# Edits to a minibinder against a Bacteroidota inclusion body protein

The target was an inclusion body protein from Bacteroidota, or possibly one domain of it.

Target sequence: MSSVKTVMLAAASTPQTQIGIALDTAYLESLPPGTQPSTGIYMIDNRAQLGSKNEGQMELSTVCFAGDRVGWYLVPIDPTRGDTVQITGFNVSSGNVFAGSSGYPQPTTNLAYWIGRAVNAGSQTYQVQILLTDSSGSKYFINWDPYITCK

Starting binder: DVFDEALKKIEKILKKAGLDSPKTLKIVKSQFSALKKVVESADDDDEDQAEVSHKFFVVEKIIVVKIRKDGGSVETGNKAADVLFDLKEEVN

Modelled complex:
Amino acid sequence: MSSVKTVMLAAASTPQTQIGIALDTAYLESLPPGTQPSTGIYMIDNRAQLGSKNEGQMELSTVCFAGDRVGWYLVPIDPTRGDTVQITGFNVSSGNVFAGSSGYPQPTTNLAYWIGRAVNAGSQTYQVQILLTDSSGSKYFINWDPYITCK
Amino acid sequence: DVFDEALKKIEKILKKAGLDSPKTLKIVKSQFSALKKVVESADDDDEDQAEVSHKFFVVEKIIVVKIRKDGGSVETGNKAADVLFDLKEEVN
């Protein structure tokens, strides 16, 4: 009974804007060193009804509201390969949507799951920075620049 | 357990639609295993519960997108999404 009540309170704190990032790790690991991927990274959000564009693409353009908590969850498409995936950071300096210590995306205890807050209205690109580690310990640092519009 | 039951439902949906390739089944089974780990390791704090909710969202979309890319109908995708929704309700 108390655990059910506690779970309901925790669920109420779920980020309003949820961004998922699915990785084709087999493909990304097959690329020559220094290659900027043009596919193998599939971004989705729960905001298509509000005007998000490019669902399923690297250049997802997310629409959110000022005050939203924004979550990013990085998931390998095939989790049996022994890969690990984690976000290592963001570059949000091209705008003010995530301004300040209260807005800048922060890691949870799961480095594949980060939460920020859209504090200011505006449109900007931002950079997602990730580390993919294969089963032999080889490391692949990848970044790309999706979009966000905070209303 | 409820994860095994939900997985069997997904596998049946895929089989009826002709989308049950060995690679697809492996991916789906692995996503369910990863989801189960997240749910079972989650504490009652806000961060863990937000992660559970978000993981369900991503797993659902991975499966639905795979169904549609493989030529499955919107209806087949919706049936799979319903299984994930019911599972989420059962583990809350």

Nothing was tested in the laboratory; all structures and effects on binding were computed.

Mutant 1. Carrying H54M and V65L, both in helix 3, the binder was predicted to bind better than the starting design. H54 had packed against target Q18, I19, G71, W72, Y73 and Y113. Methionine gave up I19, including a backbone hydrogen bond, but kept the rest and reached P15, so a flexible, nonpolar chain may suit this partly aromatic patch. The longer L65 met target Y42, which valine had not, and binder K69 joined it there. Neither edit could be credited alone, and both entered the running best.

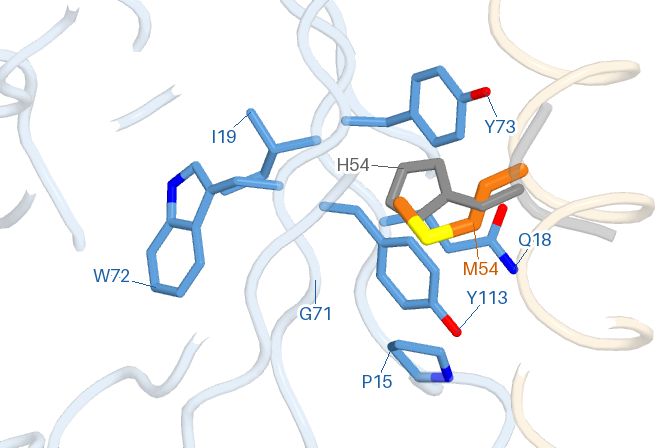
H54M, with the old side chain in gray, the new one in orange, and target residues including P15, Y73 and Y113 in blue. Here and below, any dashes link polar atoms that lie close in one sampled model; the description keeps to bonds found in a majority of the models.

Mutant 2. With I62V, in helix 3, predicted binding improved greatly. Isoleucine had rested on target A22, whereas valine only grazed A22, V75 and I77. Binder L65 gained target I77, and binder F57 lost target I44. Removing one carbon may have let the helix settle more comfortably, although the contacts did not explain so large a gain. The edit was carried forward.

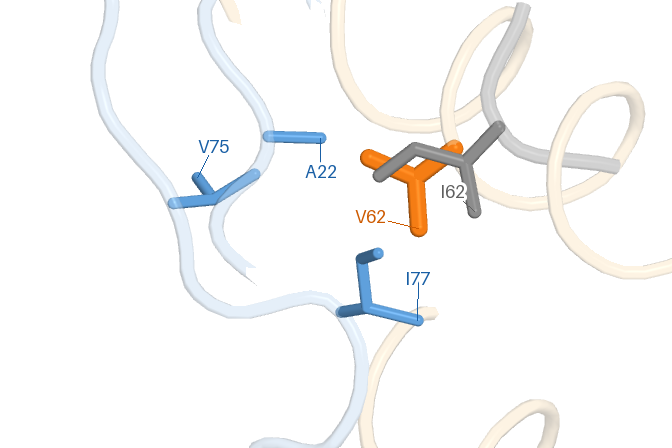
I62V beside target A22, V75 and I77.

Mutant 3. The prediction for K26S, in helix 2, with F57Y, in helix 3, was a large loss in affinity. Serine nearly lost the contact that lysine had made with target T80. F57 had spanned target Q18, I19, D45 and N46. Tyrosine left the first two, picked up I44 and hydrogen-bonded to the backbone of D45 and N46, suggesting that its hydroxyl drew the ring to one side. A new salt bridge from binder K23 to target D78 did not compensate, and both edits were dropped.

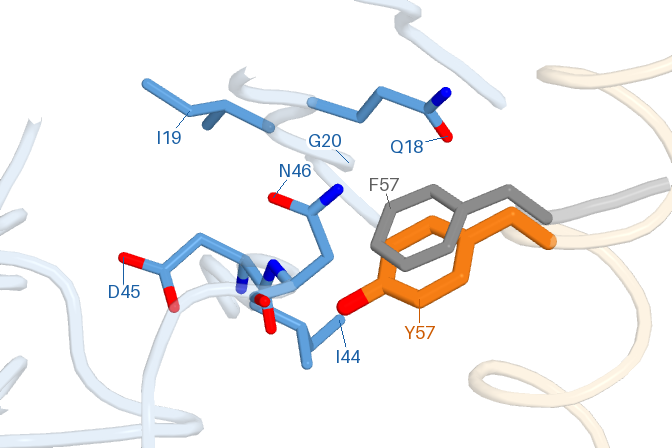
F57Y among target Q18, I19, I44, D45 and N46.

Mutant 4. Carrying A50Q and F57H, the binder was expected to bind far worse than the running best. In helix 3, A50 had touched target T14; glutamine instead packed against S13, P15 and Y113 and hydrogen-bonded to Y113 and the S13 backbone. The smaller, more polar H57 kept target Q18, D45 and N46 but lost I19, while binder L65 came away from target I77. The added hydrogen bonds may not have repaid the lost nonpolar packing. Neither edit was kept.

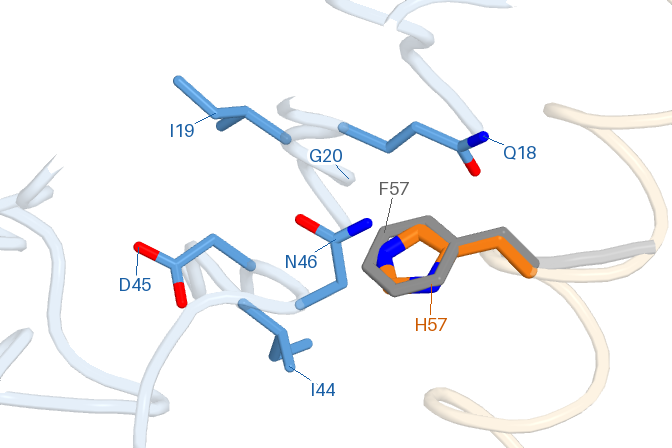
F57H among target Q18, I19, D45 and N46.

Mutant 5. With V58F and K66M, both in helix 3, modelled binding suffered badly. V58 had lain against target Y73 and V75. Phenylalanine exchanged V75 for G20, and neighboring binder F57 lost target Q18 and I19, which suggested crowding by the second ring. K66 had lacked a lasting contact, and methionine only brushed target I77. The running best was unchanged.

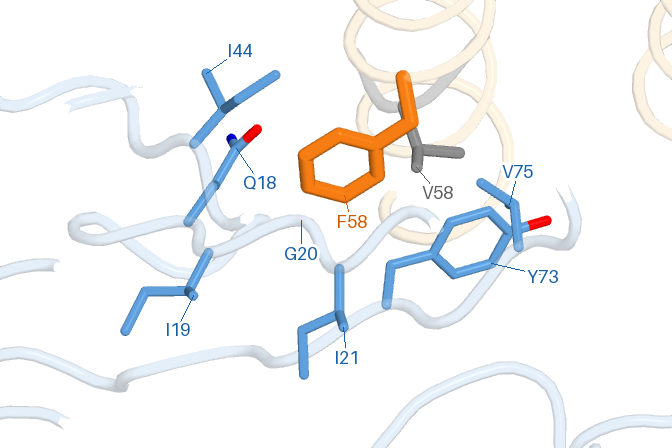
V58F near target G20, Y73 and V75.

Mutant 6. For D46N with E51K, the calculation pointed to a large drop in affinity. Asparagine packed on target S13, which aspartate had scarcely reached. In helix 3, E51 had hydrogen-bonded to target N110, and lysine lost that bond while still lying against A112 and Y113. The missing bond or the shift toward positive charge could have been responsible. The pair was discarded.

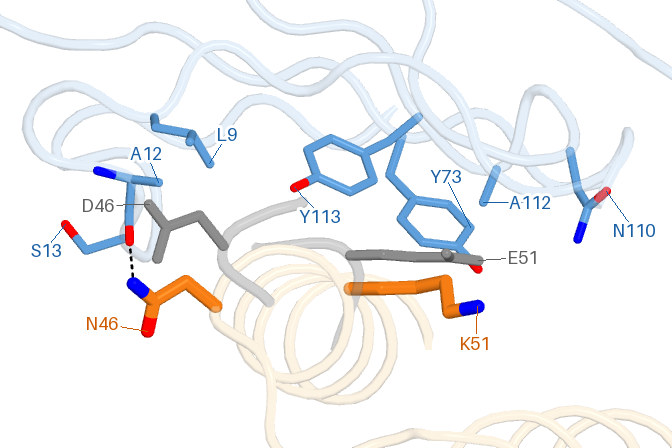
D46N and E51K with target S13, N110, A112 and Y113.

Mutant 7. Carrying E47I and F57Y, the binder was predicted to bind much more weakly than the running best. E47 had packed along target T108 and T109 and hydrogen-bonded to both the side chain and backbone of T109. Isoleucine, whose side chain cannot form such bonds, left this loop and only grazed target A12. Y57 again lost target Q18 and I19, and this time N46 too, while binder M54 lost target P15 and G71. Neither edit was retained.

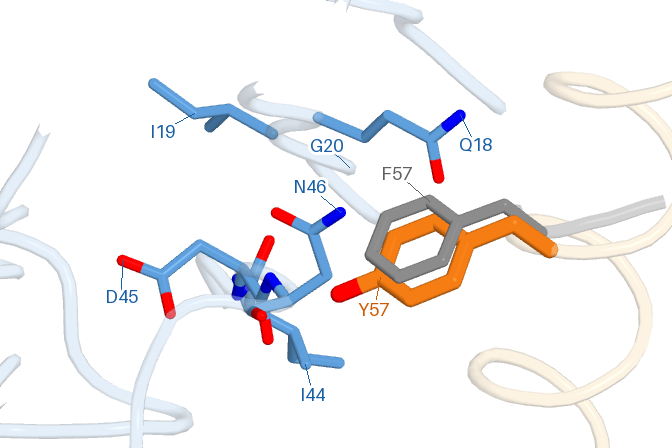
F57Y with target Q18, I19, I44, D45 and N46.

Mutant 8. With F57M alone, predicted binding fell sharply. Methionine kept target Q18 and I19 and added I44, but lost D45 and N46; binder L65 also lost target I77. Nonpolar character was apparently insufficient here, and the broad, rigid ring may have been needed to cover both sides of the patch. F57 stayed.

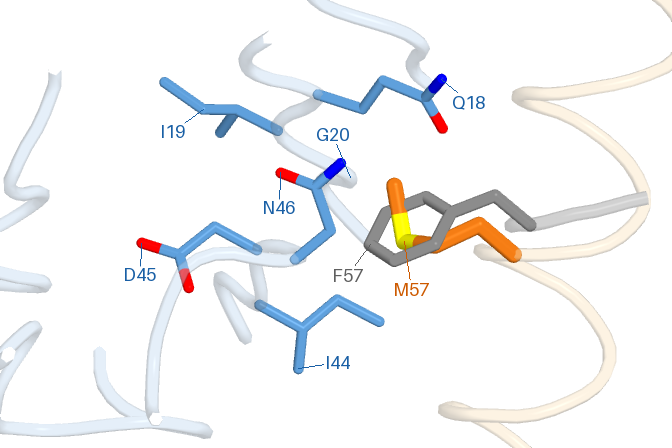
F57M among target Q18, I19, I44, D45 and N46.

Mutant 9. The prediction for F32I with A50G was a gain in affinity. Position 32, in helix 2, held no lasting contact with the target before or after. Glycine gave up alanine's packing on target T14 and only skimmed T14, P15 and Y113. However, binder F57 added target G20 and I44, and binder E47 gained a backbone hydrogen bond to target Y113. Losing the methyl group may have let helix 3 sit closer, though F32I could have acted through the binder's own fold. Both edits joined the running best.

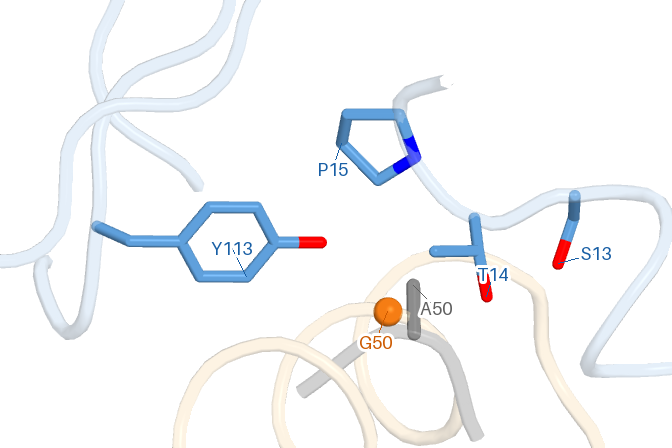
A50G beside target T14, P15 and Y113.

Mutant 10. Carrying E90H, the binder was expected to bind about as well as the running best. Neither side chain at this helix 4 position engaged the target consistently, which probably explained why removing the charge mattered little. The edit was not adopted.

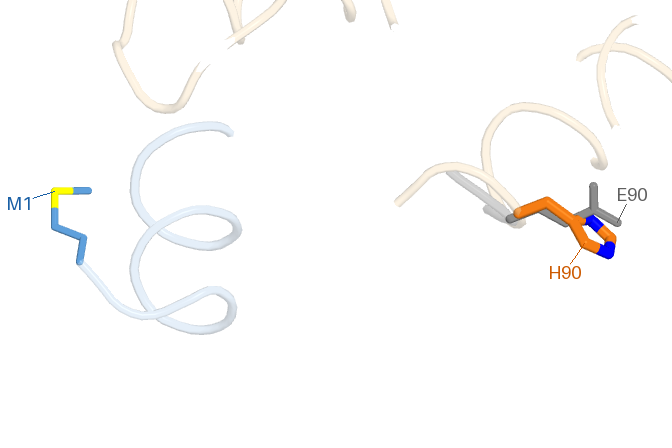
E90H, shown with target M1.

Mutant 11. With F57Y and K66R, computed binding deteriorated greatly. Tyrosine again hydrogen-bonded to the backbone of target D45 and N46, now at the expense of Q18, I19 and G20. Binder L65 lost target I77, and binder K69 lost its hydrogen bond to target Y42. Position 66 stayed clear of the target with either residue, making F57Y the likelier cause. Both edits were dropped.

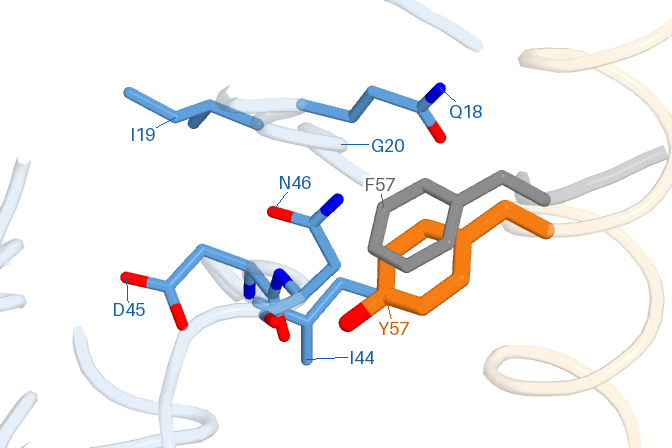
F57Y with target Q18, I19, G20, D45 and N46.

Mutant 12. For M54L, the calculation indicated little difference in affinity. Leucine kept methionine's contacts with target P15, Q18, G71, Y73 and Y113, losing only W72. The patch appeared to accept either medium-sized nonpolar side chain, and M54 remained in the running best.

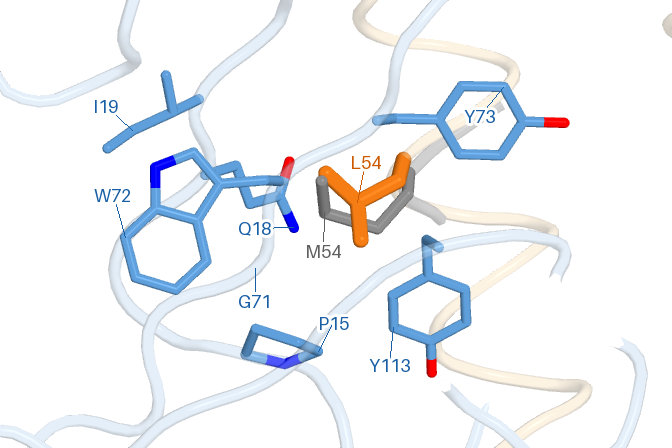
M54L among target P15, Q18, W72, Y73 and Y113.

Mutant 13. Carrying M54L and V58I, the binder was predicted to bind much like the running best. This time L54 retained all of methionine's partners. I58 kept valine's packing on target Y73 and V75 and reached G20, which binder F57 lost. The extra carbon thus seemed to transfer a contact between neighbors without adding anything. Neither edit was carried forward.

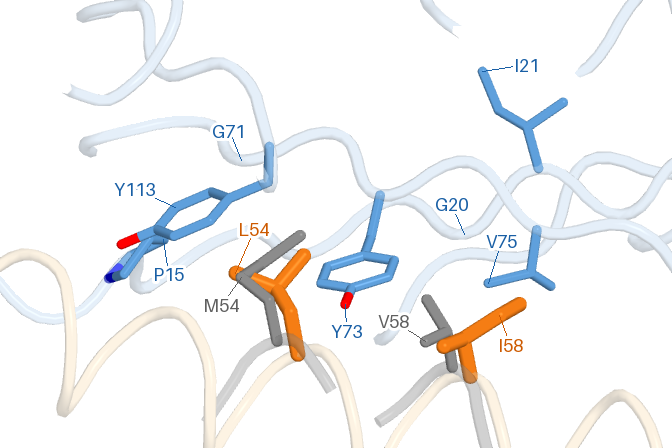
M54L and V58I with target P15, G20, Y73, V75 and Y113.

Mutant 14. With V58I and E90A, modelled binding was essentially unaffected. Isoleucine again took over target G20 from binder F57 while holding target Y73 and V75, and position 90 stayed out of the interface. Unlike phenylalanine, this modest enlargement at 58 left F57 on target Q18 and I19, perhaps explaining why it was tolerated. The running best stood.

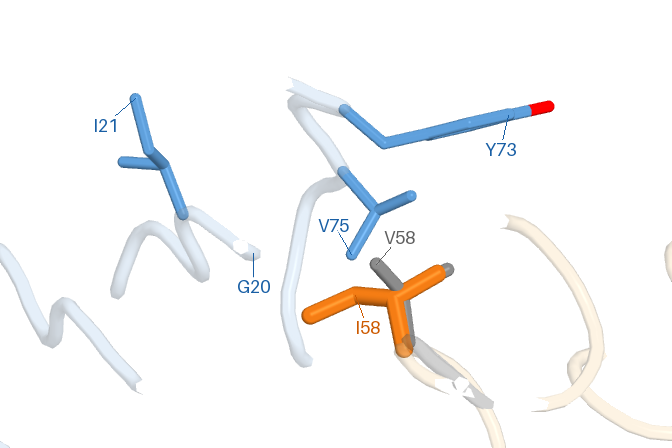
V58I beside target G20, Y73 and V75.

Mutant 15. The prediction for F57S with E89R was a large loss in affinity. Serine was too short to replace the ring's packing across target Q18 to G20 and I44 to N46, and only brushed Q18. Binder K69 also lost its hydrogen bond to target Y42. Position 89, in helix 4, had no lasting target contact with either residue, so the missing ring was the probable cause. The pair was discarded.

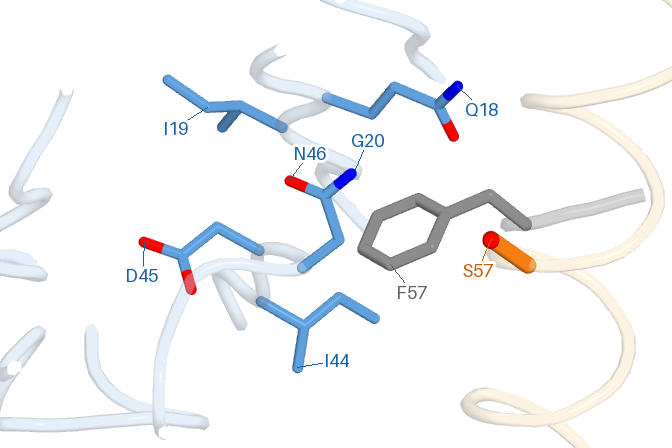
F57S with target Q18, I19, G20, I44, D45 and N46.

The best design overall was mutant 9, which carried F32I, A50G, H54M, I62V and V65L. It was predicted to bind far better than the starting design, and its interface was modelled with confidence.

Final binder: DVFDEALKKIEKILKKAGLDSPKTLKIVKSQISALKKVVESADDDDEDQGEVSMKFFVVEKVIVLKIRKDGGSVETGNKAADVLFDLKEEVN

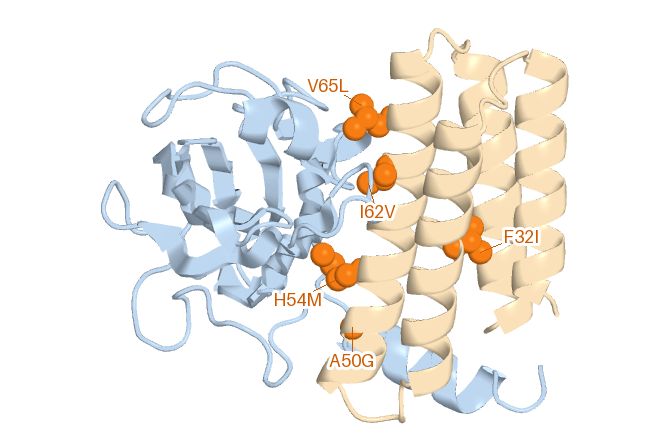
The final complex, with the target in pale blue, the binder in pale orange and the side chains that differ from the start as orange spheres.

Overall, the predictions favored a largely nonpolar face of helix 3 laid across the target's strands. They favored phenylalanine at binder position 57, covering target Q18 to G20 and I44 to N46, and methionine or leucine at 54, against target P15, Y73 and Y113. Valine or isoleucine suited 58, over target Y73 and V75, and valine was strongly preferred to isoleucine at 62, near target I77. Leucine at 65, on target Y42 and I77, and glycine at 50 were each favored as part of a pair of edits.

Polar contacts bordered this face. Binder E47 and E51 hydrogen-bonded to target T109 and N110, binder K69 to target Y42, and binder Q31, in helix 2, to the backbone of target P76 and I77. The predictions argued against every replacement tried for F57, even tyrosine with its added hydrogen bonds. On the weaker evidence of paired edits, they also favored keeping E47 and E51 and avoiding an aromatic ring at 58.